Researcher: The target is the Barwin domain of pro-hevein from Hevea brasiliensis: GSASNVLATYHLYNSQDHGWDLNAASAYCSTWDANKPYSWRSKYGWTAFCGPVGAHGQSSCGKCLSVTNTGTGAKTTVRIVDQCSNGGLDLDVNVFRQLDTDGKGYERGHITVNYQFVDCGD

The starting nanobody, numbered sequentially along its chain, is: EVKLVESGGGLVQPGGSLRLSCAASGFIGSLDPRAWYRQTPGKQRDLVADILGGSNTRYGDSVKGRFTISRDNTKNTVYLQMNSLKPEDTAVYYCTALSDRARGSSPDGPSWGQGTQVTVSS

This is the structural model for those sequences.
């Protein structure tokens, strides 16, 4: 599934500083995915998911999204590790800044993205 | 309570150099300064430089090759080395950081320093 013109905010997960430990980040999906190998947990940047297309909650944990910033055209792949309530995505801030190549989204607090569920390759 | 403490601004002749620094004060690990913005009167704030996780740096087009951002993780301090300064670099320079719990759209979004004036004139 895919969705267009979706709100994306940011959240400081400190994923690298925590050794990509889902429990240390208090991520919703840690209940089911905390014991995944390091290579799985660190393969992609993290996001919370509550978008208009796709199941919310446990059934989307571990799935991957291709995310495009409609304002800049920047694109990256992320893994769903958490839930949110903003109706869109809550990206790890390091992922957010990669997509926010002009810095205006950081200042504003959000960007507008398109996303598509994609195969994580694992 | 944590504050961003900026220093290094001032008056300098064209072609000169300044080094700005910005440190988080207060509780250990509570703010993570990573970026510099600048603003001239009547204009929006512009991204000058940021430093993402690892050594990934970005610069505004007008400062590439002249400014260098760096970070000292042991002091929780971000620096901006400004060389070959031009009159158009005259602005208030702002440091910005995230707290441990920052979210983009919430009251806990990025923190901004009070700014430091840089003036480049003969």
């Amino acid at each position: 599934g895919s969705a267009s013109n979706v709100l994306a905010t940011y959240h400081l997960y400190n994923s690298q500083d925590h050794g990509w430990d889902l429990n240390a980040a208090s991520a919703y999906c840690s209940t089911w995915d905390a014991n995944k190998p390091y290579s799985w947990r660190s393969k992609y940047g993290w996001t919370a998911f509550c978008g208009p297309v796709g199941a919310h909650g446990q059934s989307s944990c571990g799935k991957c999204l291709s995310v495009t910033n409609t304002g800049t055209g920047a694109k990256t792949t992320v893994r769903i590790v958490d839930q949110c309530s903003n109706g869109g995505l809550d990206l790890d801030v390091n992922v957010f800044r990669q997509l926010d190549t002009d810095g205006k989204g950081y200042e504003r607090g959000h960007i507008t993205v398109n996303y598509q569920f994609v195969d994580c390759g694992d | 309570e944590v504050k961003l403490v900026e220093s290094g601004g001032g008056l300098v002749q064209p072609g000169g150099s300044l080094r700005l620094s910005c440190a988080a004060s207060g509780f250990i690990g509570s703010l993570d300064p990573r970026a510099w913005y600048r603003q001239t009167p009547g204009k929006q704030r512009d991204l000058v430089a940021d430093i993402l996780g690892g050594s990934n740096t970005r610069y505004g087009d007008s400062v590439k090759g002249r400014f260098t951002i760096s970070r000292d993780n042991t002091k929780n301090t971000v620096y901006l080395q400004m060389n070959s300064l031009k009159p158009e670099d005259t602005a208030v320079y702002y440091c910005t950081a995230l707290s441990d719990r920052a979210r983009g759209s919430s009251p806990d979004g990025p923190s901004w320093g009070q700014g430091t004036q840089v003036t480049v004139s003969s």

Modeller: However plausible, the structures and binding effects here are all predicted, not measured.

Researcher: The first step is S99Y, in the binder's CDR3, where serine makes no lasting target contact. Would it be expected to raise or lower binding?

Modeller: Neither, most likely, so the start remains the incumbent. Tyr99 only grazes target Leu12, and the pose shifts, trading some contacts for others.

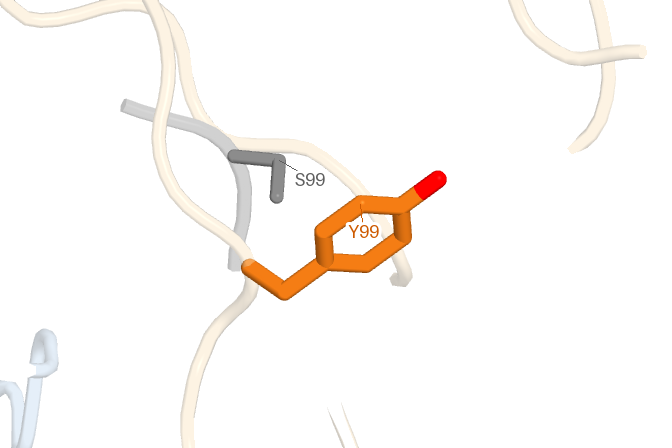
S99Y, with no target residue near enough to draw; close-ups show old side chains gray, new ones orange and target residues blue. Only one of the repeated predictions is pictured each time, with dashes for its possible hydrogen bonds; a bond that most other predictions lack is treated as absent in the text.

Researcher: In CDR3, Ala102 brushes target His11. Does A102R bind less or more avidly than the incumbent?

Modeller: Less avidly, by prediction. Arg102 rests against target Leu12 and its backbone hydrogen-bonds to His11. Losses elsewhere, including binder Arg45's packing against target Glu107, may outweigh that.

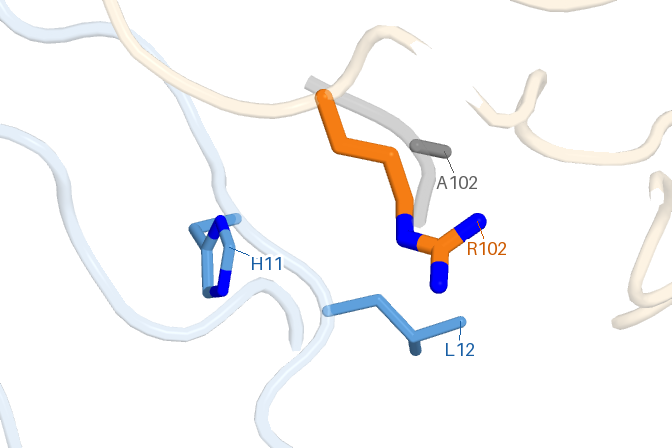
A102R beside target His11 and Leu12.

Researcher: A35P/D50W/R58L/S105N spans all three CDRs. Binder Ala35 grazes target Arg97, Asp50 salt-bridges it, Arg58 hydrogen-bonds to its backbone, and Ser105 brushes target Thr9. True or false: this would favor binding.

Modeller: False; predicted binding is about the same. In a shifted pose, Pro35 and Trp50 meet target Tyr106, Trp50 and Leu58 lie against target Arg97, and Asn105 hydrogen-bonds to target Gly109 and His110. These gains may offset the lost salt bridge.

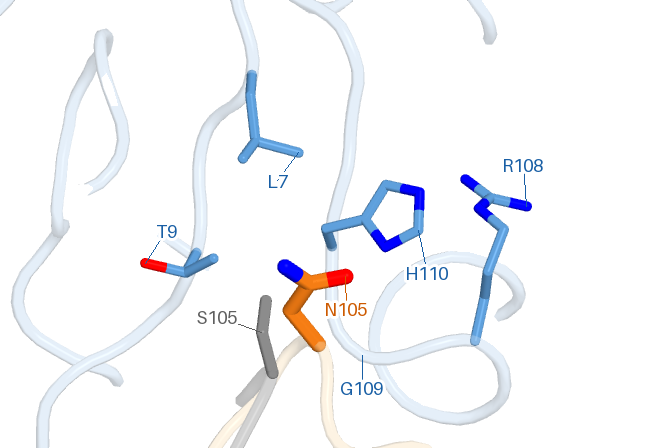
S105N with target Thr9, Gly109 and His110.

Researcher: D50E/S99L/S105M/P110V revisits Asp50, Ser99 and Ser105, and replaces a CDR3 proline resting on target Tyr106. How would you describe its impact?

Modeller: Negligible, by prediction. The pose moves, but Glu50 keeps the bridge to target Arg97 and Val110 still covers target Tyr106, while Met105 reaches target Tyr10. Similar chemistry probably does similar work at 50 and 110.

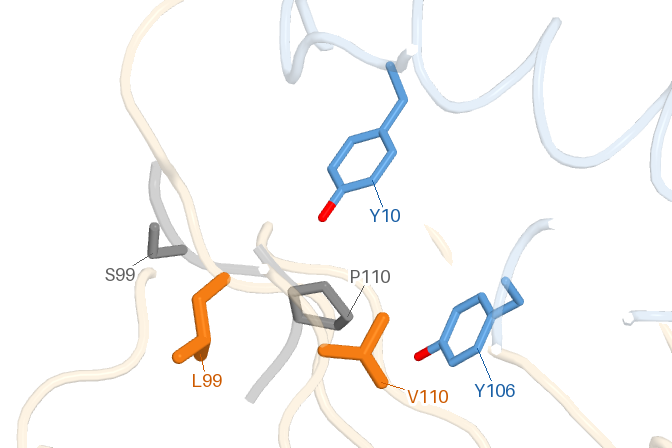
P110V and S99L with target Tyr10 and Tyr106.

Researcher: Binder Ala35 sits by target Arg97; in CDR3, Asp100 has no stable partner and Arg103 leans on target His11. Would A35E/D100M/R103H raise or lower binding?

Modeller: It is predicted to lower it sharply. No reliable pose emerges, so contacts cannot explain the loss or single out a mutation.

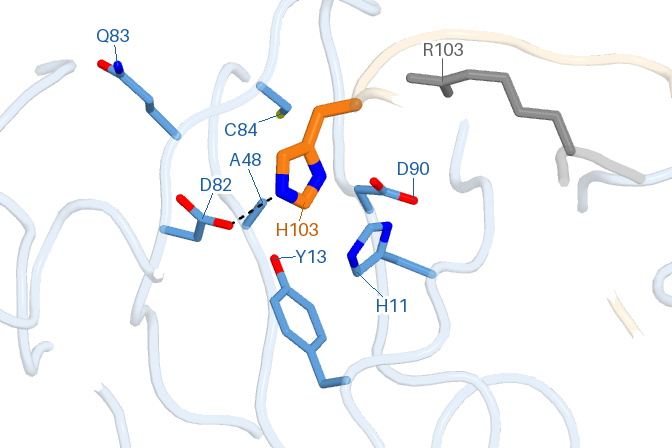
R103H, old binder overlaid on the new pose, with target His11, Asp82 and Asp90.

Researcher: A35F/R58K/L98M/R103V changes Ala35, Arg58 and Arg103 again, plus CDR3's Leu98, nestled against target Tyr10, Val93 and Tyr106. Does it bind less or more avidly?

Modeller: Less avidly, in the model. The pose shifts, with Phe35 on target Tyr106, Val103 on target Tyr10 and His11, and Met98 keeping leucine's partners. Lys58 lacks arginine's bond to the target's Asp100 backbone, and binder Arg45 loses its packing on target Glu107. Either loss might contribute.

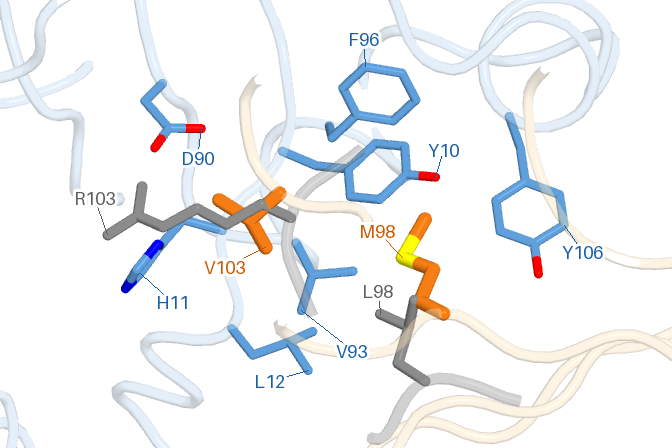
L98M and R103V with target Tyr10, His11, Val93 and Tyr106.

Researcher: CDR2's Asp50 and Leu52 both press against target Arg97, while CDR3's Gly104 holds nothing. True or false: D50R/L52E/G104K would favor binding.

Modeller: False; it is expected to disfavor binding strongly, and leaves no trustworthy pose. Arg50 would turn attraction to target Arg97 into repulsion, a plausible cause, though the other mutations could share the blame.

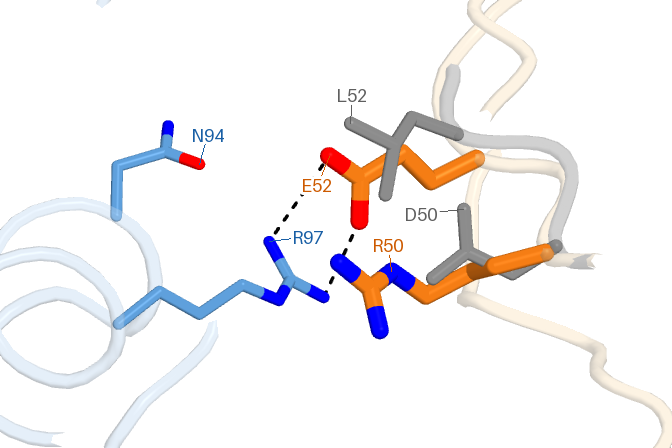
L52E and D50R, old binder overlaid on the new pose, with target Asn94 and Arg97.

Researcher: What is the impact of R103T alone, replacing the arginine on target His11?

Modeller: Negligible, as modelled. Thr103 makes no lasting contact, and the binder resettles without its Asp50 salt bridge. Arg103 appears dispensable in this background.

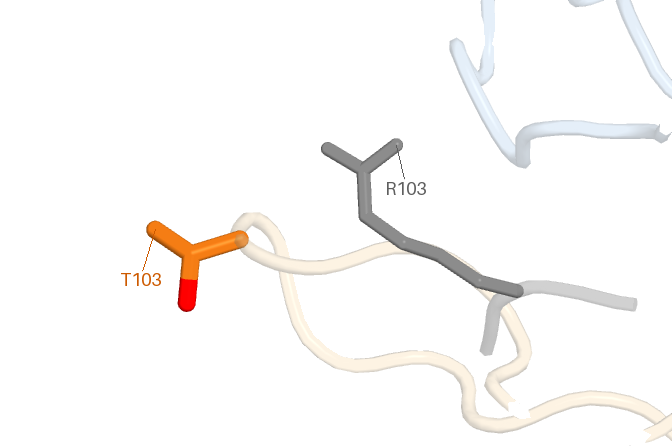
R103T, old binder overlaid on the new pose, with no target residue close enough to draw.

Researcher: CDR1's Pro33 has no consistent target contact. Would P33L be expected to raise or lower binding?

Modeller: Raise it, most likely, and this variant becomes the incumbent. Leu33 settles against target Tyr106. Its longer hydrophobic side chain probably covers aromatic surface that proline cannot reach, though freeing the backbone may also help.

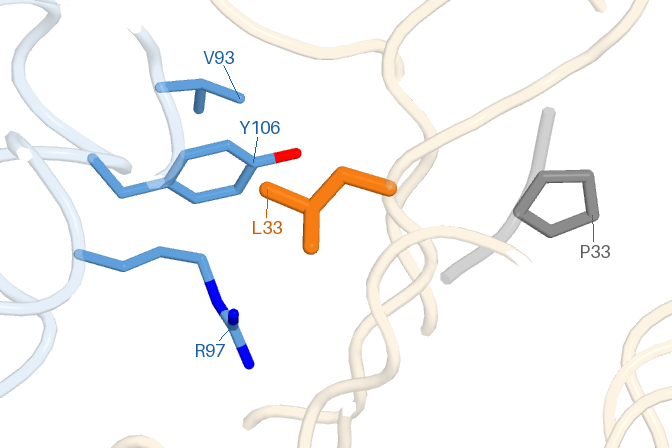
P33L, old binder overlaid on the new pose, with target Val93, Arg97 and Tyr106.

Researcher: In CDR2, Asn56's backbone hydrogen-bonds to target Arg97; CDR3's Asp100 and Gly109 skim target Leu12 and Tyr10, respectively. Does N56D/D100S/G109Y bind less or more avidly than the new incumbent?

Modeller: More avidly, by prediction, so all three carry forward. Asp56 adds a salt bridge to target Arg97, Ser100 hydrogen-bonds to target Asn14, and framework Trp112 gains target Tyr106. Tyr109 finds no stable partner. The added contacts may help, but no single mutation can take credit.

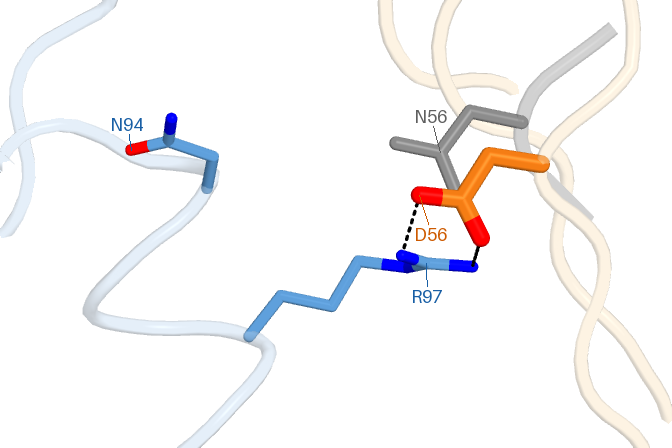
N56D with target Asn94 and Arg97.

Researcher: D56Q/A97V/S100L/R103H replaces those two bonding residues, CDR3's Ala97, which grazes target Tyr106, and Arg103, now bonded to target Ser26's backbone. True or false: this would favor binding.

Modeller: False; computed binding hardly changes. Gln56 keeps only the backbone bond, and Val97 and His103 make glancing contacts. Leu100 meets target Leu12, so nonpolar packing may compensate for the lost polar bonds.

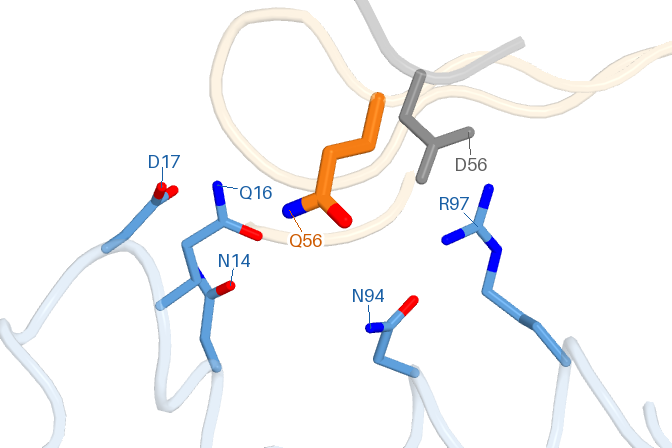
D56Q with target residues including Asn94 and Arg97.

Researcher: CDR1's Ser30 just reaches target Asn14. How would you describe the impact of S30Q?

Modeller: Negligible, the predictions suggest. Gln30 hydrogen-bonds to target Asp17, but binder Arg45 loses its salt bridge to target Glu107, perhaps cancelling the gain.

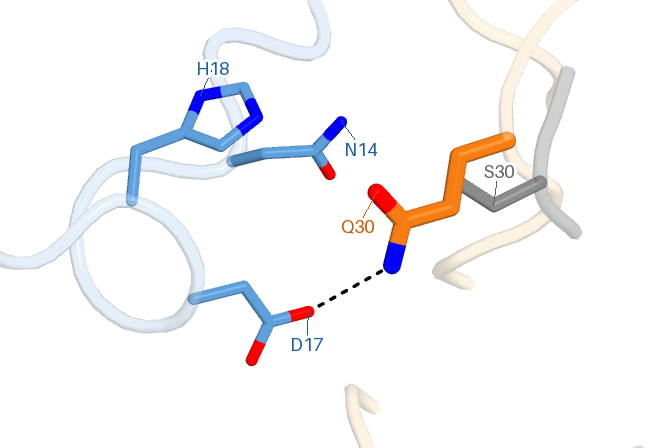
S30Q with target Asn14, Asp17 and His18.

Researcher: Binder Leu33 covers target Tyr106, Asp50 pairs with target Arg97, Leu98 touches target Tyr10, Leu12 and Val93, and Tyr109 is free. Would L33Q/D50Y/L98Y/Y109M raise or lower binding?

Modeller: Lower it greatly, by prediction, with no dependable pose. Making position 33 polar, enlarging 98 and removing the charge at 50 may disturb too much at once.

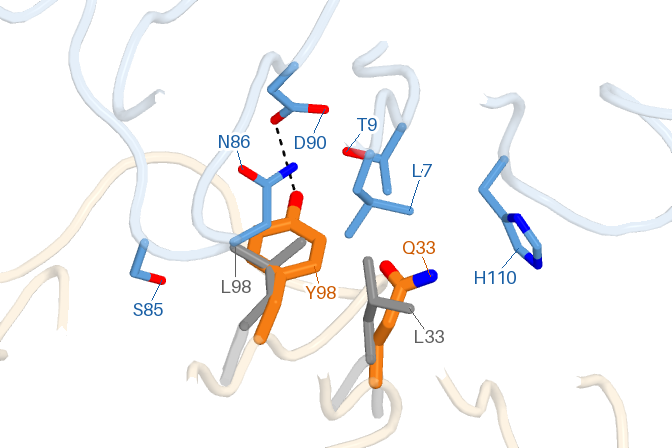
L98Y and L33Q, old binder overlaid on the new pose, with target Thr9, Ser85 and Asp90.

Researcher: D56N reverts the aspartate that salt-bridges target Arg97. Does that variant bind less or more avidly?

Modeller: About equally avidly, in the model, so the incumbent stays. Asn56 keeps the backbone bond and replaces the bridge with a hydrogen bond, suggesting that charge is optional here.

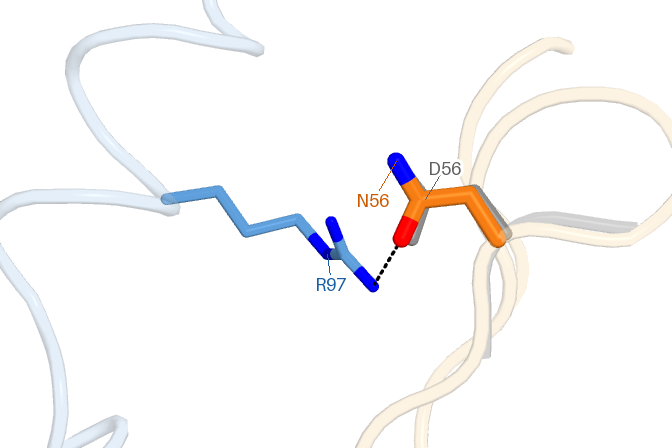
D56N beside target Arg97.

Researcher: CDR3's Ser105 now has no regular target contact. True or false: S105Y would favor binding.

Modeller: False; binding is expected to be essentially unaffected. Tyr105 merely skims target Cys84 and Ser85, probably burying too little surface to matter.

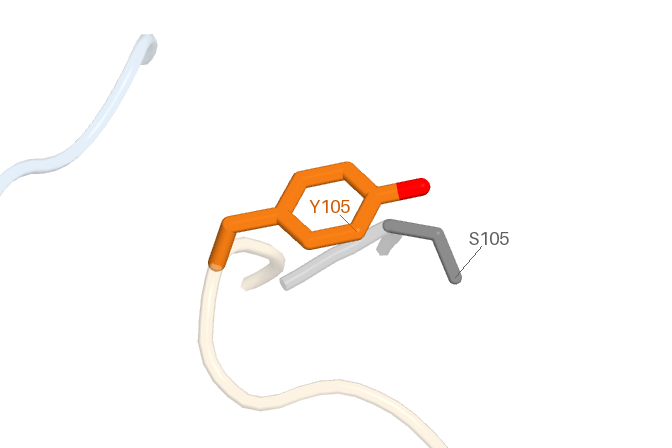
S105Y, old binder overlaid on the new pose, with no target residue within drawing range.

Researcher: Binder Asp50 and Arg58 hold target Arg97, while CDR3's Asp108 lies against target His11 and bonds to target Leu12's backbone. What is the impact of D50Y/R58Q/D108W?

Modeller: Strongly negative, by prediction. The pose is too uncertain to read, but disrupting polar contacts on two patches together could explain it.

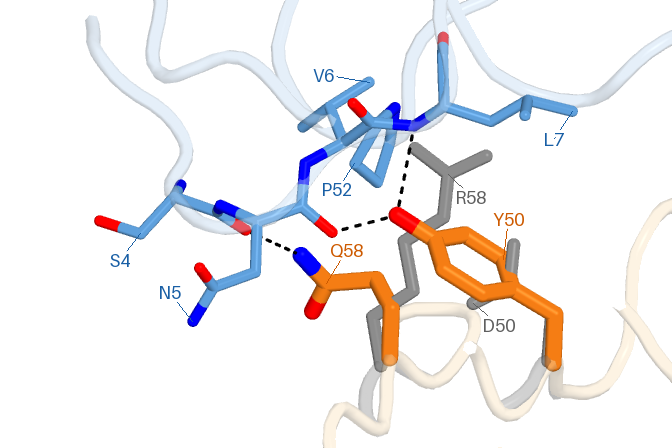
R58Q and D50Y, old binder overlaid on the new pose, with target Asn5, Val6 and Leu7.

Researcher: Binder Ser100 hydrogen-bonds to target Asn14. Would reverting it with S100D be expected to raise or lower binding?

Modeller: Neither, most likely, and serine stays. The aspartate also bonds to target Asn14 and touches Leu12, so either small polar residue seems to serve.

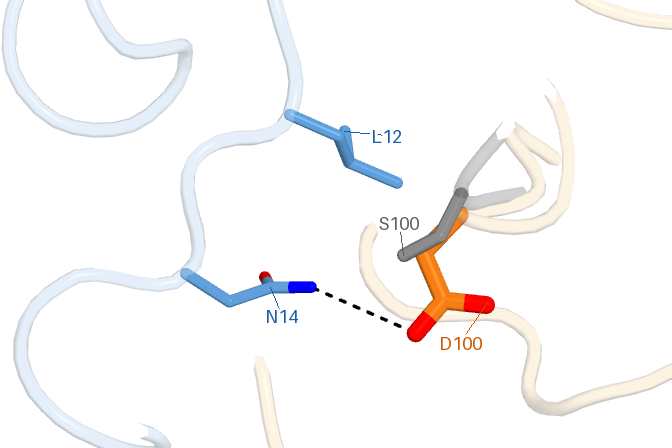
S100D with target Leu12 and Asn14.

Researcher: Binder Ser30 grazes target Asn14 and Asp56 bridges to target Arg97, while CDR1's Arg34 and CDR3's Ser105 lack steady partners. Does S30K/R34Y/D56N/S105Y bind less or more avidly?

Modeller: More avidly, as computed, making it the incumbent. Lys30 salt-bridges target Asp17, Asn56 hydrogen-bonds to target Arg97, and neither tyrosine holds the target. Since D56N and S105Y each change little alone, the new charge pair is a plausible cause, but R34Y or a combined effect cannot be excluded.

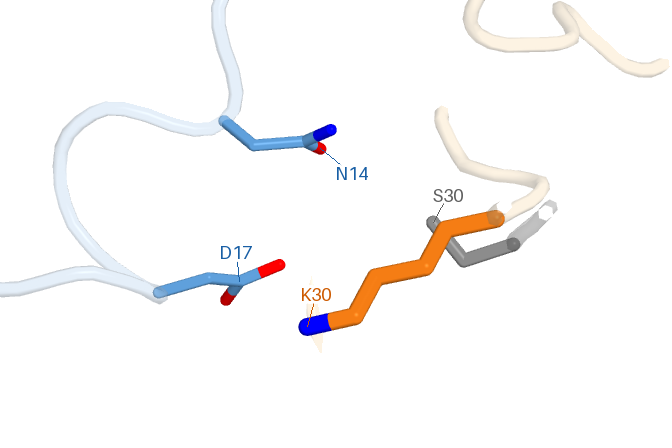
S30K with target Asn14 and Asp17.

Researcher: Which design ranks best overall?

Modeller: That one, carrying S30K/P33L/R34Y/D100S/S105Y/G109Y. It has a confidently modelled interface and is predicted to bind far better than the start: EVKLVESGGGLVQPGGSLRLSCAASGFIGKLDLYAWYRQTPGKQRDLVADILGGSNTRYGDSVKGRFTISRDNTKNTVYLQMNSLKPEDTAVYYCTALSSRARGYSPDYPSWGQGTQVTVSS

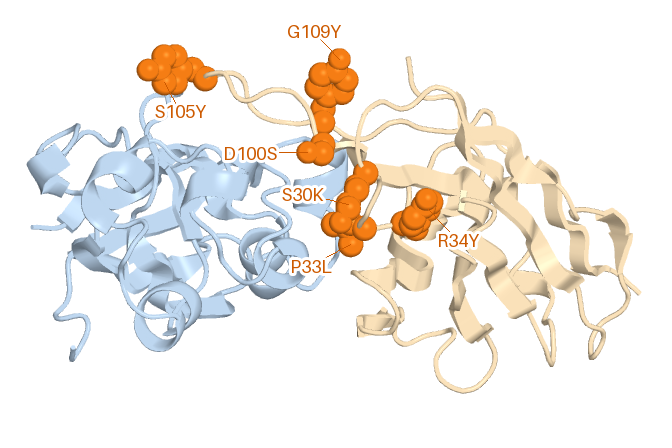
The final complex, target pale blue and binder pale orange, with side chains that differ from the start as orange spheres.

Researcher: What does this target want from a binder?

Modeller: The predictions favor hydrophobic cover over target Tyr106, Tyr10 and Val93, supplied by binder Leu33, Tyr37, Leu98 and Pro110. Only Leu33 shows a benefit as a lone mutation. Around target Arg97, they favor an acid at binder position 50, leucine at 52, asparagine or aspartate at 56, and Arg58 bonding to the target's backbone, although tryptophan at 50 with leucine at 58 is tolerated in one combination.

Complementary charges complete the modelled interface: binder Lys30 with target Asp17, binder Asp46 with target Lys104, and binder Arg103, replaceable in earlier backgrounds, with target Asp82 and Asp90. Binder Asp108 hydrogen-bonds along target Tyr10 to Leu12, while framework Arg45 and Trp112 rest on target Glu107.

The predictions disfavor arginine at binder position 102, and the combinations placing arginine or tyrosine at 50, or glutamate or phenylalanine at 35, though blame within those sets is unresolved. A lone tyrosine at 99 or 105, scarcely reaching the target, brings no expected gain.